Scientist: What surface does this nanobody cover on its target, a bacterial MmcQ/YjbR family DNA-binding protein?

Colleague: An arginine-bearing helix and the neighboring strands and loops. Every structure and outcome here comes from prediction, with nothing measured in an assay.

Scientist: I'll number both chains sequentially, without an antibody scheme.

The target is MARAGRCRCRPGRVQAGCRVSARGSPPLDRALVNLSTARRLALSLPDVTEEDHHGRPSFRVRGRIFATVPDQEHLNIFIEPMDVDGVVRLDPDVFAPVMWGQEVKGVRVHLPRASSVMVRDLLTAAWRRKAPKRGR

The starting nanobody is EVQLLESGGGLVQPGGSLRLSCAASGRPISKLFTAWFRQAPGKERELVSEILTKTFTIYADSVKGRFTISRDNSKNTLYLQMNSLKPEDTAVYYCNALEKRRDGIIEYWGQGTLVTVSS

A model of the two together, with the target as the first chain:
């Protein structure tokens, strides 16, 4: 009876992964990721605008770019450069480095093969990097 | 509060054309991020087309070259011109709009308009 909301994957005590996603429509981790979904994730962050950047959309926080749209199947997300190699190693079929000249700028994400949770986490990290400091 | 009302659906033969309209109220459509979705029986709702910036619009591969999204700000209306219709285009078509708030978005849906493509 009481196991419904408390399933755990602990040694010696089973549970079916009993983490139940909060009901949202549609659940992010069940939907195929496409640009429309990624756009909604970006726009849900505080103070984000969608603006043109050389004929392609960009997502900005207070004017500072944290993501751009090279085409309708990809998203460039400008996380900390030192984190890029780690992300690419997670799945090189999904993630590739974004280079400007010799400088690593972030990751390019192949949206049809990405998880919505990973895209949200990358967007949040990039947004945090560019967001204004609190208290001003 | 934004309200969206679709119209223009109906029965049409393969190869025919329809133009869907979505009249918006409550806010100027120029301040919204707008799209068309559709849902065929037994299938999940899917994106048909979405306007991102004035120079960047996306289309589902299945409709590319046949459908055109547009809007008329003076009429506060979003359009979907559907040409060369196929039986696979049979679905309820939904207007979608996003309103950006400081800390998130509000998503609005119309009630839908049925398009049936059949001989």
């Amino acid at each position: 009876m009481a196991r419904a909301g408390r399933c755990r994957c602990r040694p010696g005590r089973v549970q079916a992964g009993c983490r139940v996603s909060a009901r949202g429509s549609p659940p992010l981790d069940r939907a195929l990721v496409n640009l429309s979904t990624a756009r909604r994730l970006a726009l849900s962050l505080p103070d984000v605008t969608e603006e043109d950047h050389h004929g392609r959309p960009s997502f900005r926080v207070r004017g500072r770019i944290f993501a751009t749209v090279p085409d309708q199947e990809h998203l460039n997300i400008f996380i900390e450069p030192m984190d890029v190699d780690g992300v690419v190693r997670l799945d090189p079929d999904v993630f590739a480095p974004v280079m400007w000249g010799q400088e690593v700028k972030g990751v390019r994400v192949h949206l049809p093969r990405a998880s919505s949770v990973m895209v949200r986490d990358l967007l949040t990290a990039a947004w945090r990097r560019k967001a204004p400091k609190r208290g001003r | 509060e934004v309200q969206l009302l679709e119209s223009g659906g109906g029965l049409v033969q393969p190869g025919g054309s329809l133009r869907l309209s979505c009249a918006a109220s409550g806010r100027p459509i120029s301040k919204l991020f707008t799209a068309w979705f559709r849902q065929a029986p037994g299938k999940e709702r899917e994106l048909v087309s979405e306007i991102l910036t004035k120079t960047f619009t996306i289309y589902a591969d299945s409709v590319k070259g046949r459908f055109t999204i547009s809007r008329d700000n003076s009429k506060n209306t979003l359009y979907l011109q559907m040409n060369s219709l196929k039986p696979e285009d049979t679905a309820v078509y939904y207007c979608n709009a996003l309103e950006k708030r400081r800390d998130g978005i509000i998503e609005y849906w119309g009630q839908g308009t049925l398009v049936t493509v059949s001989s």

What does T57S/I106V do to the binder?

Colleague: Neither original residue has a steady target contact, yet the variant is computed to be favorable and becomes the current lead. The replacements make none either. The pose shifts, and binder T53 gains a hydrogen bond to the target's G55 backbone, so the benefit may be indirect.

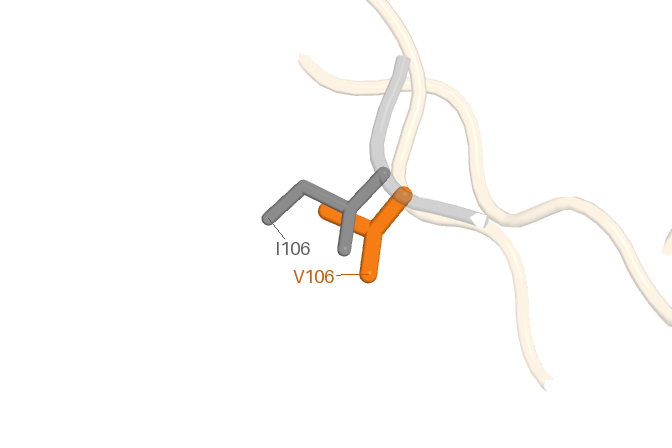
I106V, with no target residue near enough to draw; close-ups show old side chains gray, new ones orange and target residues blue. Dashes in these pictures mark polar contacts in a single prediction; a bond that most other predictions lack is treated as absent in the text.

Scientist: What about K100Y/I105Y in CDR3?

Colleague: K100 hydrogen-bonds to the backbone of target L43 and L45 and lies against L43 and V48, while I105 rests on target R40 and L43. The pair is computed to be strongly unfavorable. No reliable pose emerges, leaving the cause unclear.

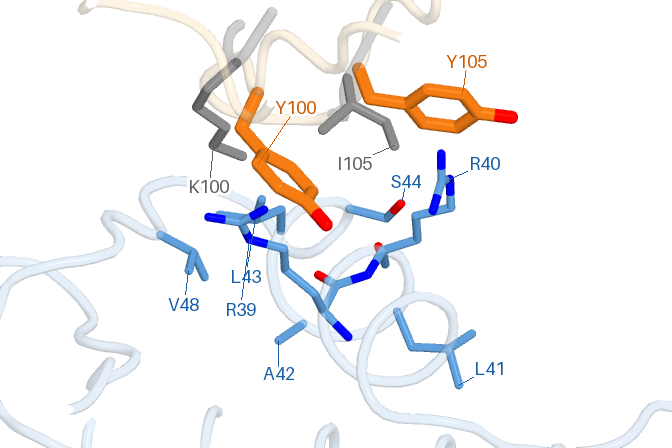
K100Y/I105Y overlaid on the earlier pose, near target R40, L43 and V48.

Scientist: And K100R/I105A, replacing those same two residues around target L43?

Colleague: That is also computed to be very unfavorable, with no dependable pose. Keeping the positive charge is not enough here, though the smaller alanine could equally be responsible.

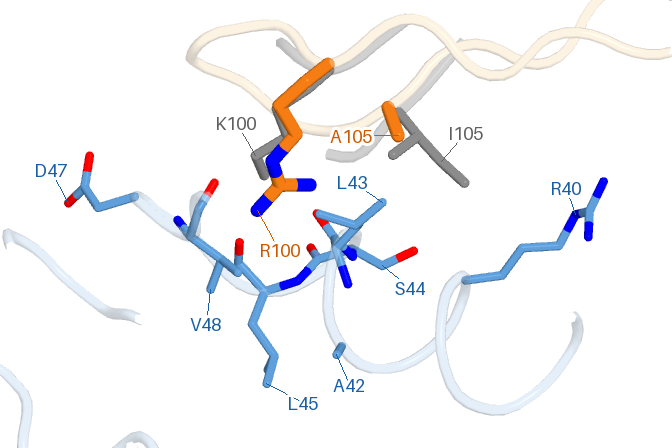
K100R/I105A overlaid on the earlier pose, near target R40, L43 and L45.

Scientist: How does L98F fare?

Colleague: L98 touches only target R40. The swap is computed to be favorable and joins the current lead. Phenylalanine reaches L43 as well, probably because its broad ring can span both the arginine's hydrocarbon stem and the leucine.

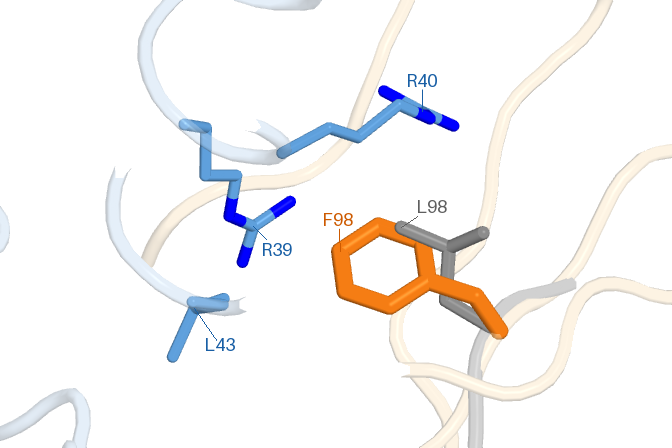
L98F beside target R39, R40 and L43, with the old binder overlaid on the new pose.

Scientist: What happens with F33Y/F98Q/K100Y?

Colleague: F33, in CDR1, meets target R39, L43 and E50, and both F98 and K100 also touch L43. Together the swaps are computed to be highly unfavorable. There is no trustworthy pose to interpret, but changing three neighbors of L43 at once may disrupt that patch.

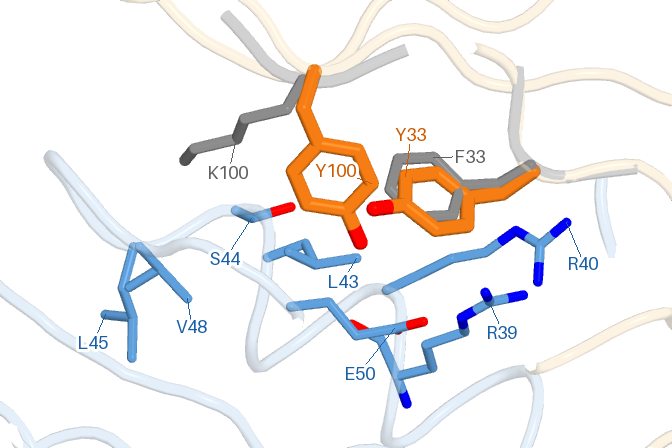
F33Y and K100Y overlaid on the earlier pose, near target R39, L43 and E50.

Scientist: And F56M/F98I?

Colleague: Binder F56, in CDR2, covers target L35, R56, P57, D71 and Q72, while F98 spans R40 and L43. This variant is computed to be unfavorable. Methionine loses L35 and P57, and isoleucine loses L43, suggesting that these nonpolar side chains cover less ground than the rings.

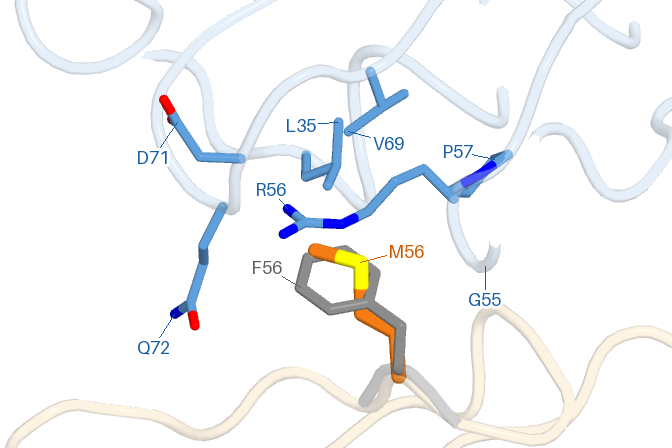
F56M among target L35, R56, P57, D71 and Q72.

Scientist: What about I51V/L52F/Y108W?

Colleague: I51 and L52 both hydrogen-bond to target R39 through their backbones. L52 also sits against L35, R39 and P57, and Y108 has no lasting contact. The combination is computed to be favorable, so all three enter the current lead. V51 keeps its bond, F52 keeps the packing without the bond, and W108 makes no steady contact. In the shifted pose, binder T55 bonds to the target's G55 backbone, and binder F56 and F98 reach target V69 and R39, respectively. Better overall seating may explain the gain, but this variant cannot apportion credit.

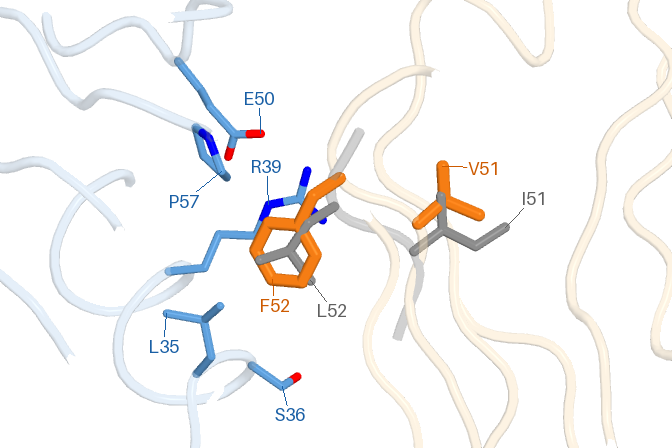
I51V and L52F near target L35, R39 and P57.

Scientist: Suppose we take F52L/F98L/W108Y?

Colleague: F52 lies on target L35, R39 and P57, F98 on R39, R40 and L43, and W108 on nothing consistently. Reverting them is computed to be markedly unfavorable. L52 regains its backbone bond, but L98 holds only R40, and binder E50 loses its salt bridge to that arginine. The two phenylalanines may help position their neighbors.

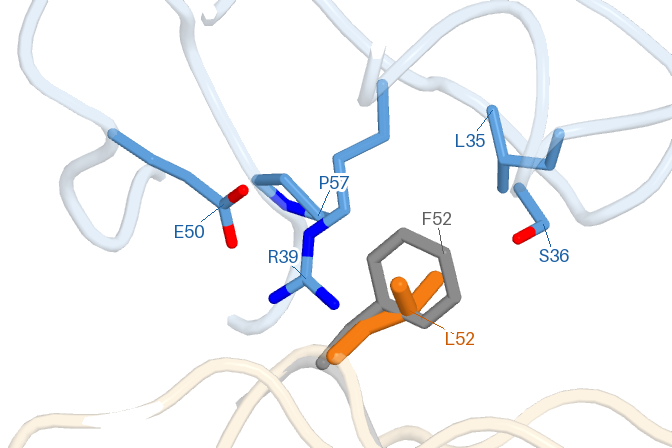
F52L beside target L35, R39 and P57.

Scientist: How about F33N/F52Y?

Colleague: Both rings flank target R39, with F33 also touching L43 and E50. The result is computed to be strongly unfavorable. N33 hydrogen-bonds to R39 but gives up the other two, Y52 retains the old packing, and binder T53 loses its contacts. One new bond seemingly cannot repay that lost coverage.

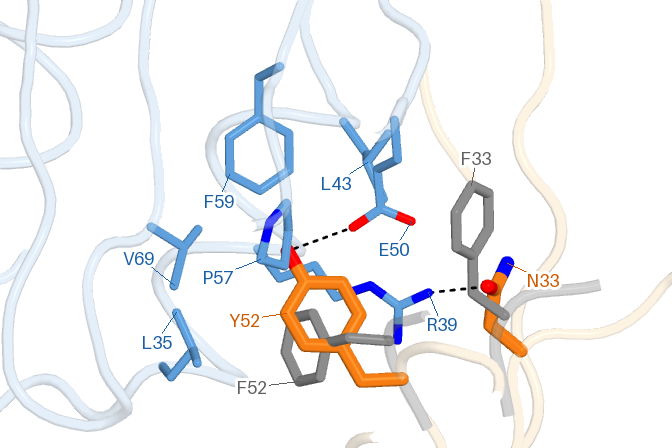
F33N/F52Y near target L35, R39, L43 and P57.

Scientist: And F33R/F52Y/K100Q?

Colleague: That replaces the same rings around target R39, plus the lysine bonded to the L43 and L45 backbone. It too is computed to be very unfavorable. R33 forms a salt bridge with target E50 but leaves L43 and puts positive charge beside R39. Y52 adds bonds to the target backbone, while Q100 bonds to V48 instead of L45. Charge repulsion and lost packing plausibly outweigh the new polar contacts.

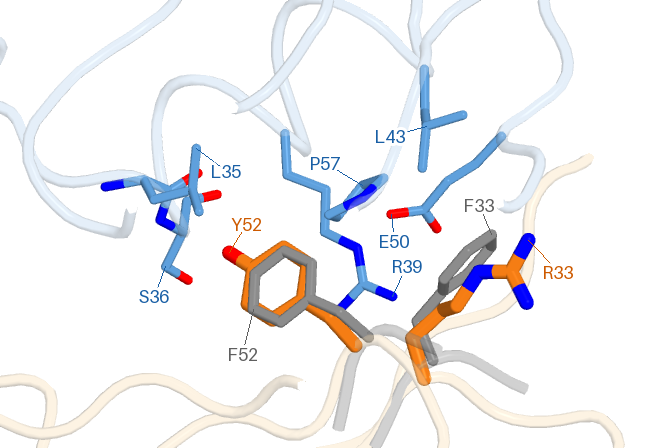
F33R and F52Y near target L35, S36, R39 and E50.

Scientist: What does Y59F do?

Colleague: Y59 hydrogen-bonds to target Q72 through its own backbone. The swap is computed to be neutral, and the current lead stays. F59 makes the same bond, so the hydroxyl appears dispensable.

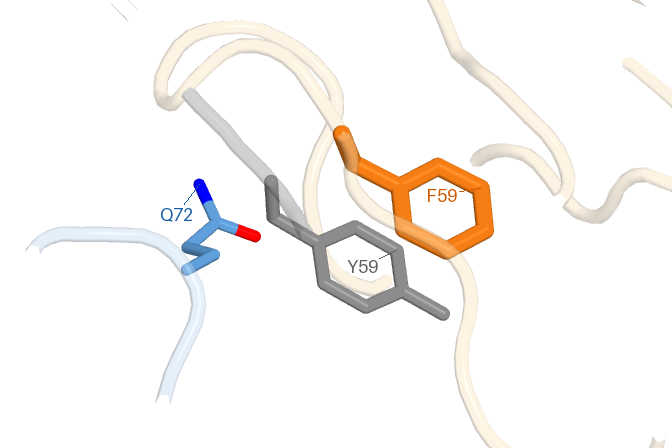
Y59F beside target Q72.

Scientist: What about I58M/K100W/V106Y?

Colleague: I58 rests on target L35 and Q72, K100 bonds to the L43 and L45 backbone, and V106 only grazes Q15. This set is computed to be sharply unfavorable. M58 adds N34 and S36, and Y106 finds no steady partner. W100 touches L43 and S44 but makes neither of lysine's bonds, and binder E50 and N96 both lose their polar links to R40. Those losses probably exceed the added packing.

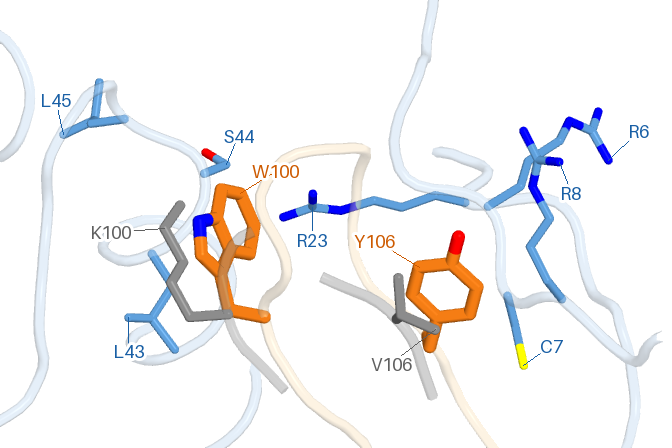
K100W and V106Y, with target R8, L43, S44 and L45 among the residues drawn.

Scientist: And F52L by itself?

Colleague: The ring sits on target L35, R39 and P57, and replacing it is computed to be unfavorable. Leucine recovers the backbone bond to R39 but stops packing against it. Binder T55 loses its bond to G55, and binder F56 loses L35 and V69. This isolates a benefit of F52, likely in seating CDR2.

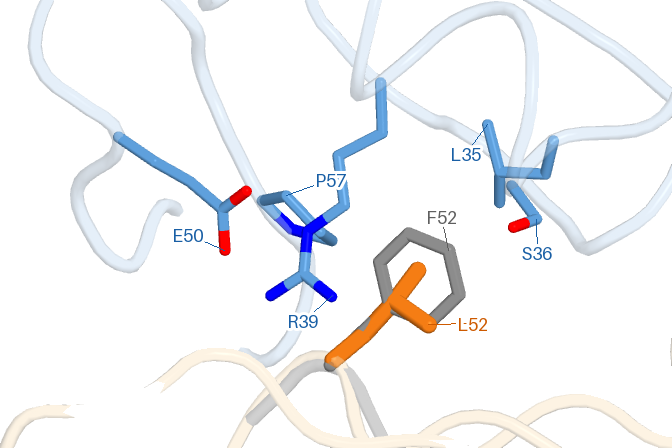
F52L near target L35, S36, R39 and P57.

Scientist: How does T53I/F56L/R102T come out?

Colleague: T53 bonds to the target's G55 backbone, binder F56 stretches from target L35 to Q72, and R102 pairs backbones with target D47. The variant is computed to be heavily unfavorable. T102 preserves the pairing, but I53 has no hydroxyl and loses its bond, and L56 retains only P57. The damage probably lies in CDR2.

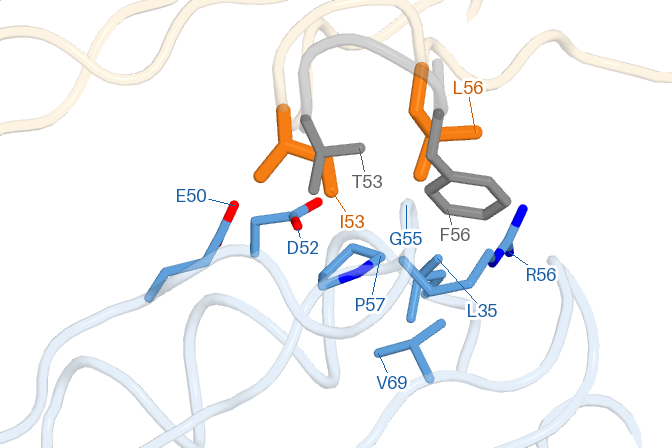
T53I and F56L near target G55, R56, P57 and V69.

Scientist: And F98N/I105R?

Colleague: Both original residues lie over target R40 and L43, with F98 also on R39. The pair is computed to be strongly unfavorable. N98 merely brushes R40, R105 brings a like charge against it, and binder E50 and N96 lose their polar links to it. This patch seems to prefer nonpolar cover.

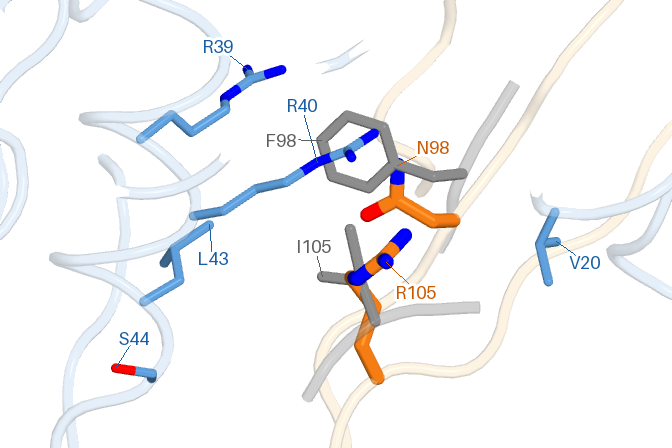
F98N/I105R around target R39, R40 and L43.

Scientist: What about R102N?

Colleague: R102 holds target D47 by a backbone-to-backbone hydrogen bond. The change is computed to be about neutral and is not kept. Asparagine makes the same bond, suggesting that the positive charge adds little.

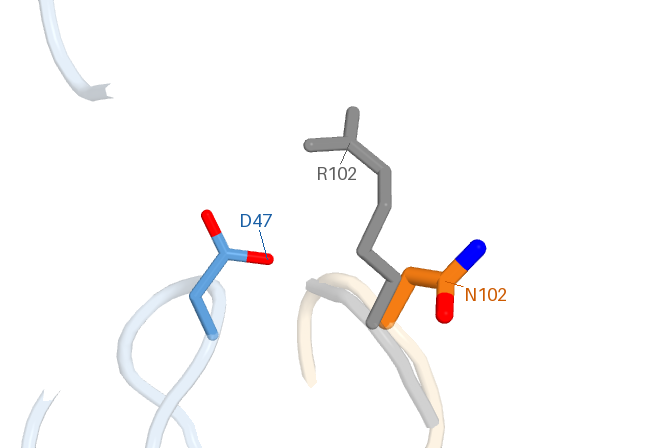
R102N beside target D47.

Scientist: And G104H?

Colleague: G104 only skims target L43 and S44. No real difference is computed, so the current lead stands. Histidine's contact is just as faint, so there seems to be room but little gained by filling it.

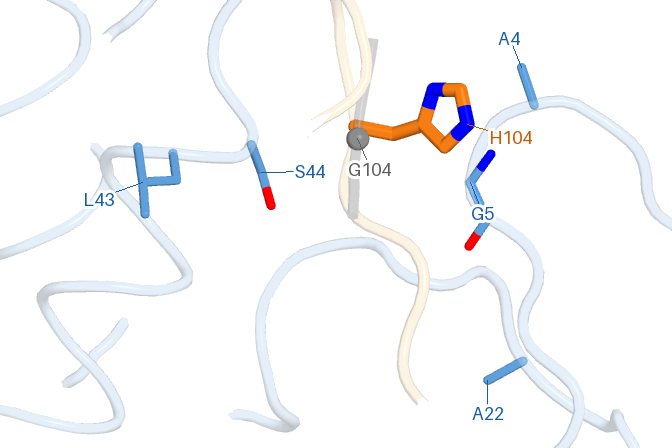
G104H near target L43 and S44.

Scientist: Which design is best overall?

Colleague: The one carrying I51V/L52F/T57S/L98F/I106V/Y108W. It is computed to be far more favorable than the start, with a confidently predicted interface.

Its sequence is EVQLLESGGGLVQPGGSLRLSCAASGRPISKLFTAWFRQAPGKERELVSEVFTKTFSIYADSVKGRFTISRDNSKNTLYLQMNSLKPEDTAVYYCNAFEKRRDGIVEWWGQGTLVTVSS

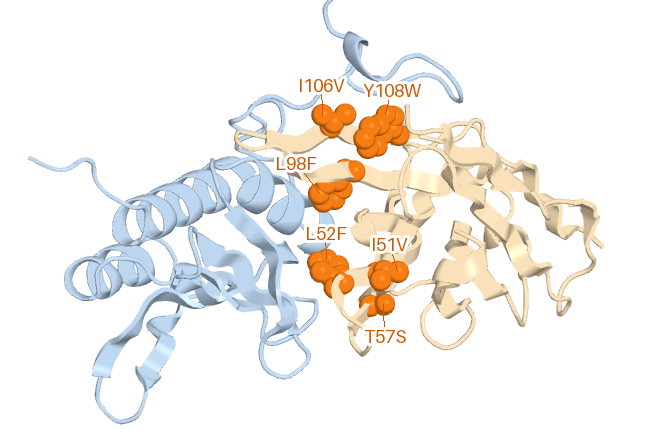
The final complex, with the target pale blue, the binder pale orange and side chains that differ from the start as orange spheres.

Scientist: So what does this target want from a binder?

Colleague: The predictions favor aromatic cover over its helix and adjacent strands. Single swaps support binder F98 over target R39, R40 and L43, and binder F52 over L35, R39 and P57. Combined swaps suggest, less firmly, keeping binder F33 and F56 as rings, I105 nonpolar, and T53 and K100 for their bonds to the target backbone. Binder E50 and E107 supply acidic partners for the helix arginines, though neither is varied. Binder positions 59, 102 and 104 tolerate the single swaps tried. The predictions argue against shrinking the rings, trading their packing for polar contacts, or placing positive charge against target R39 and R40.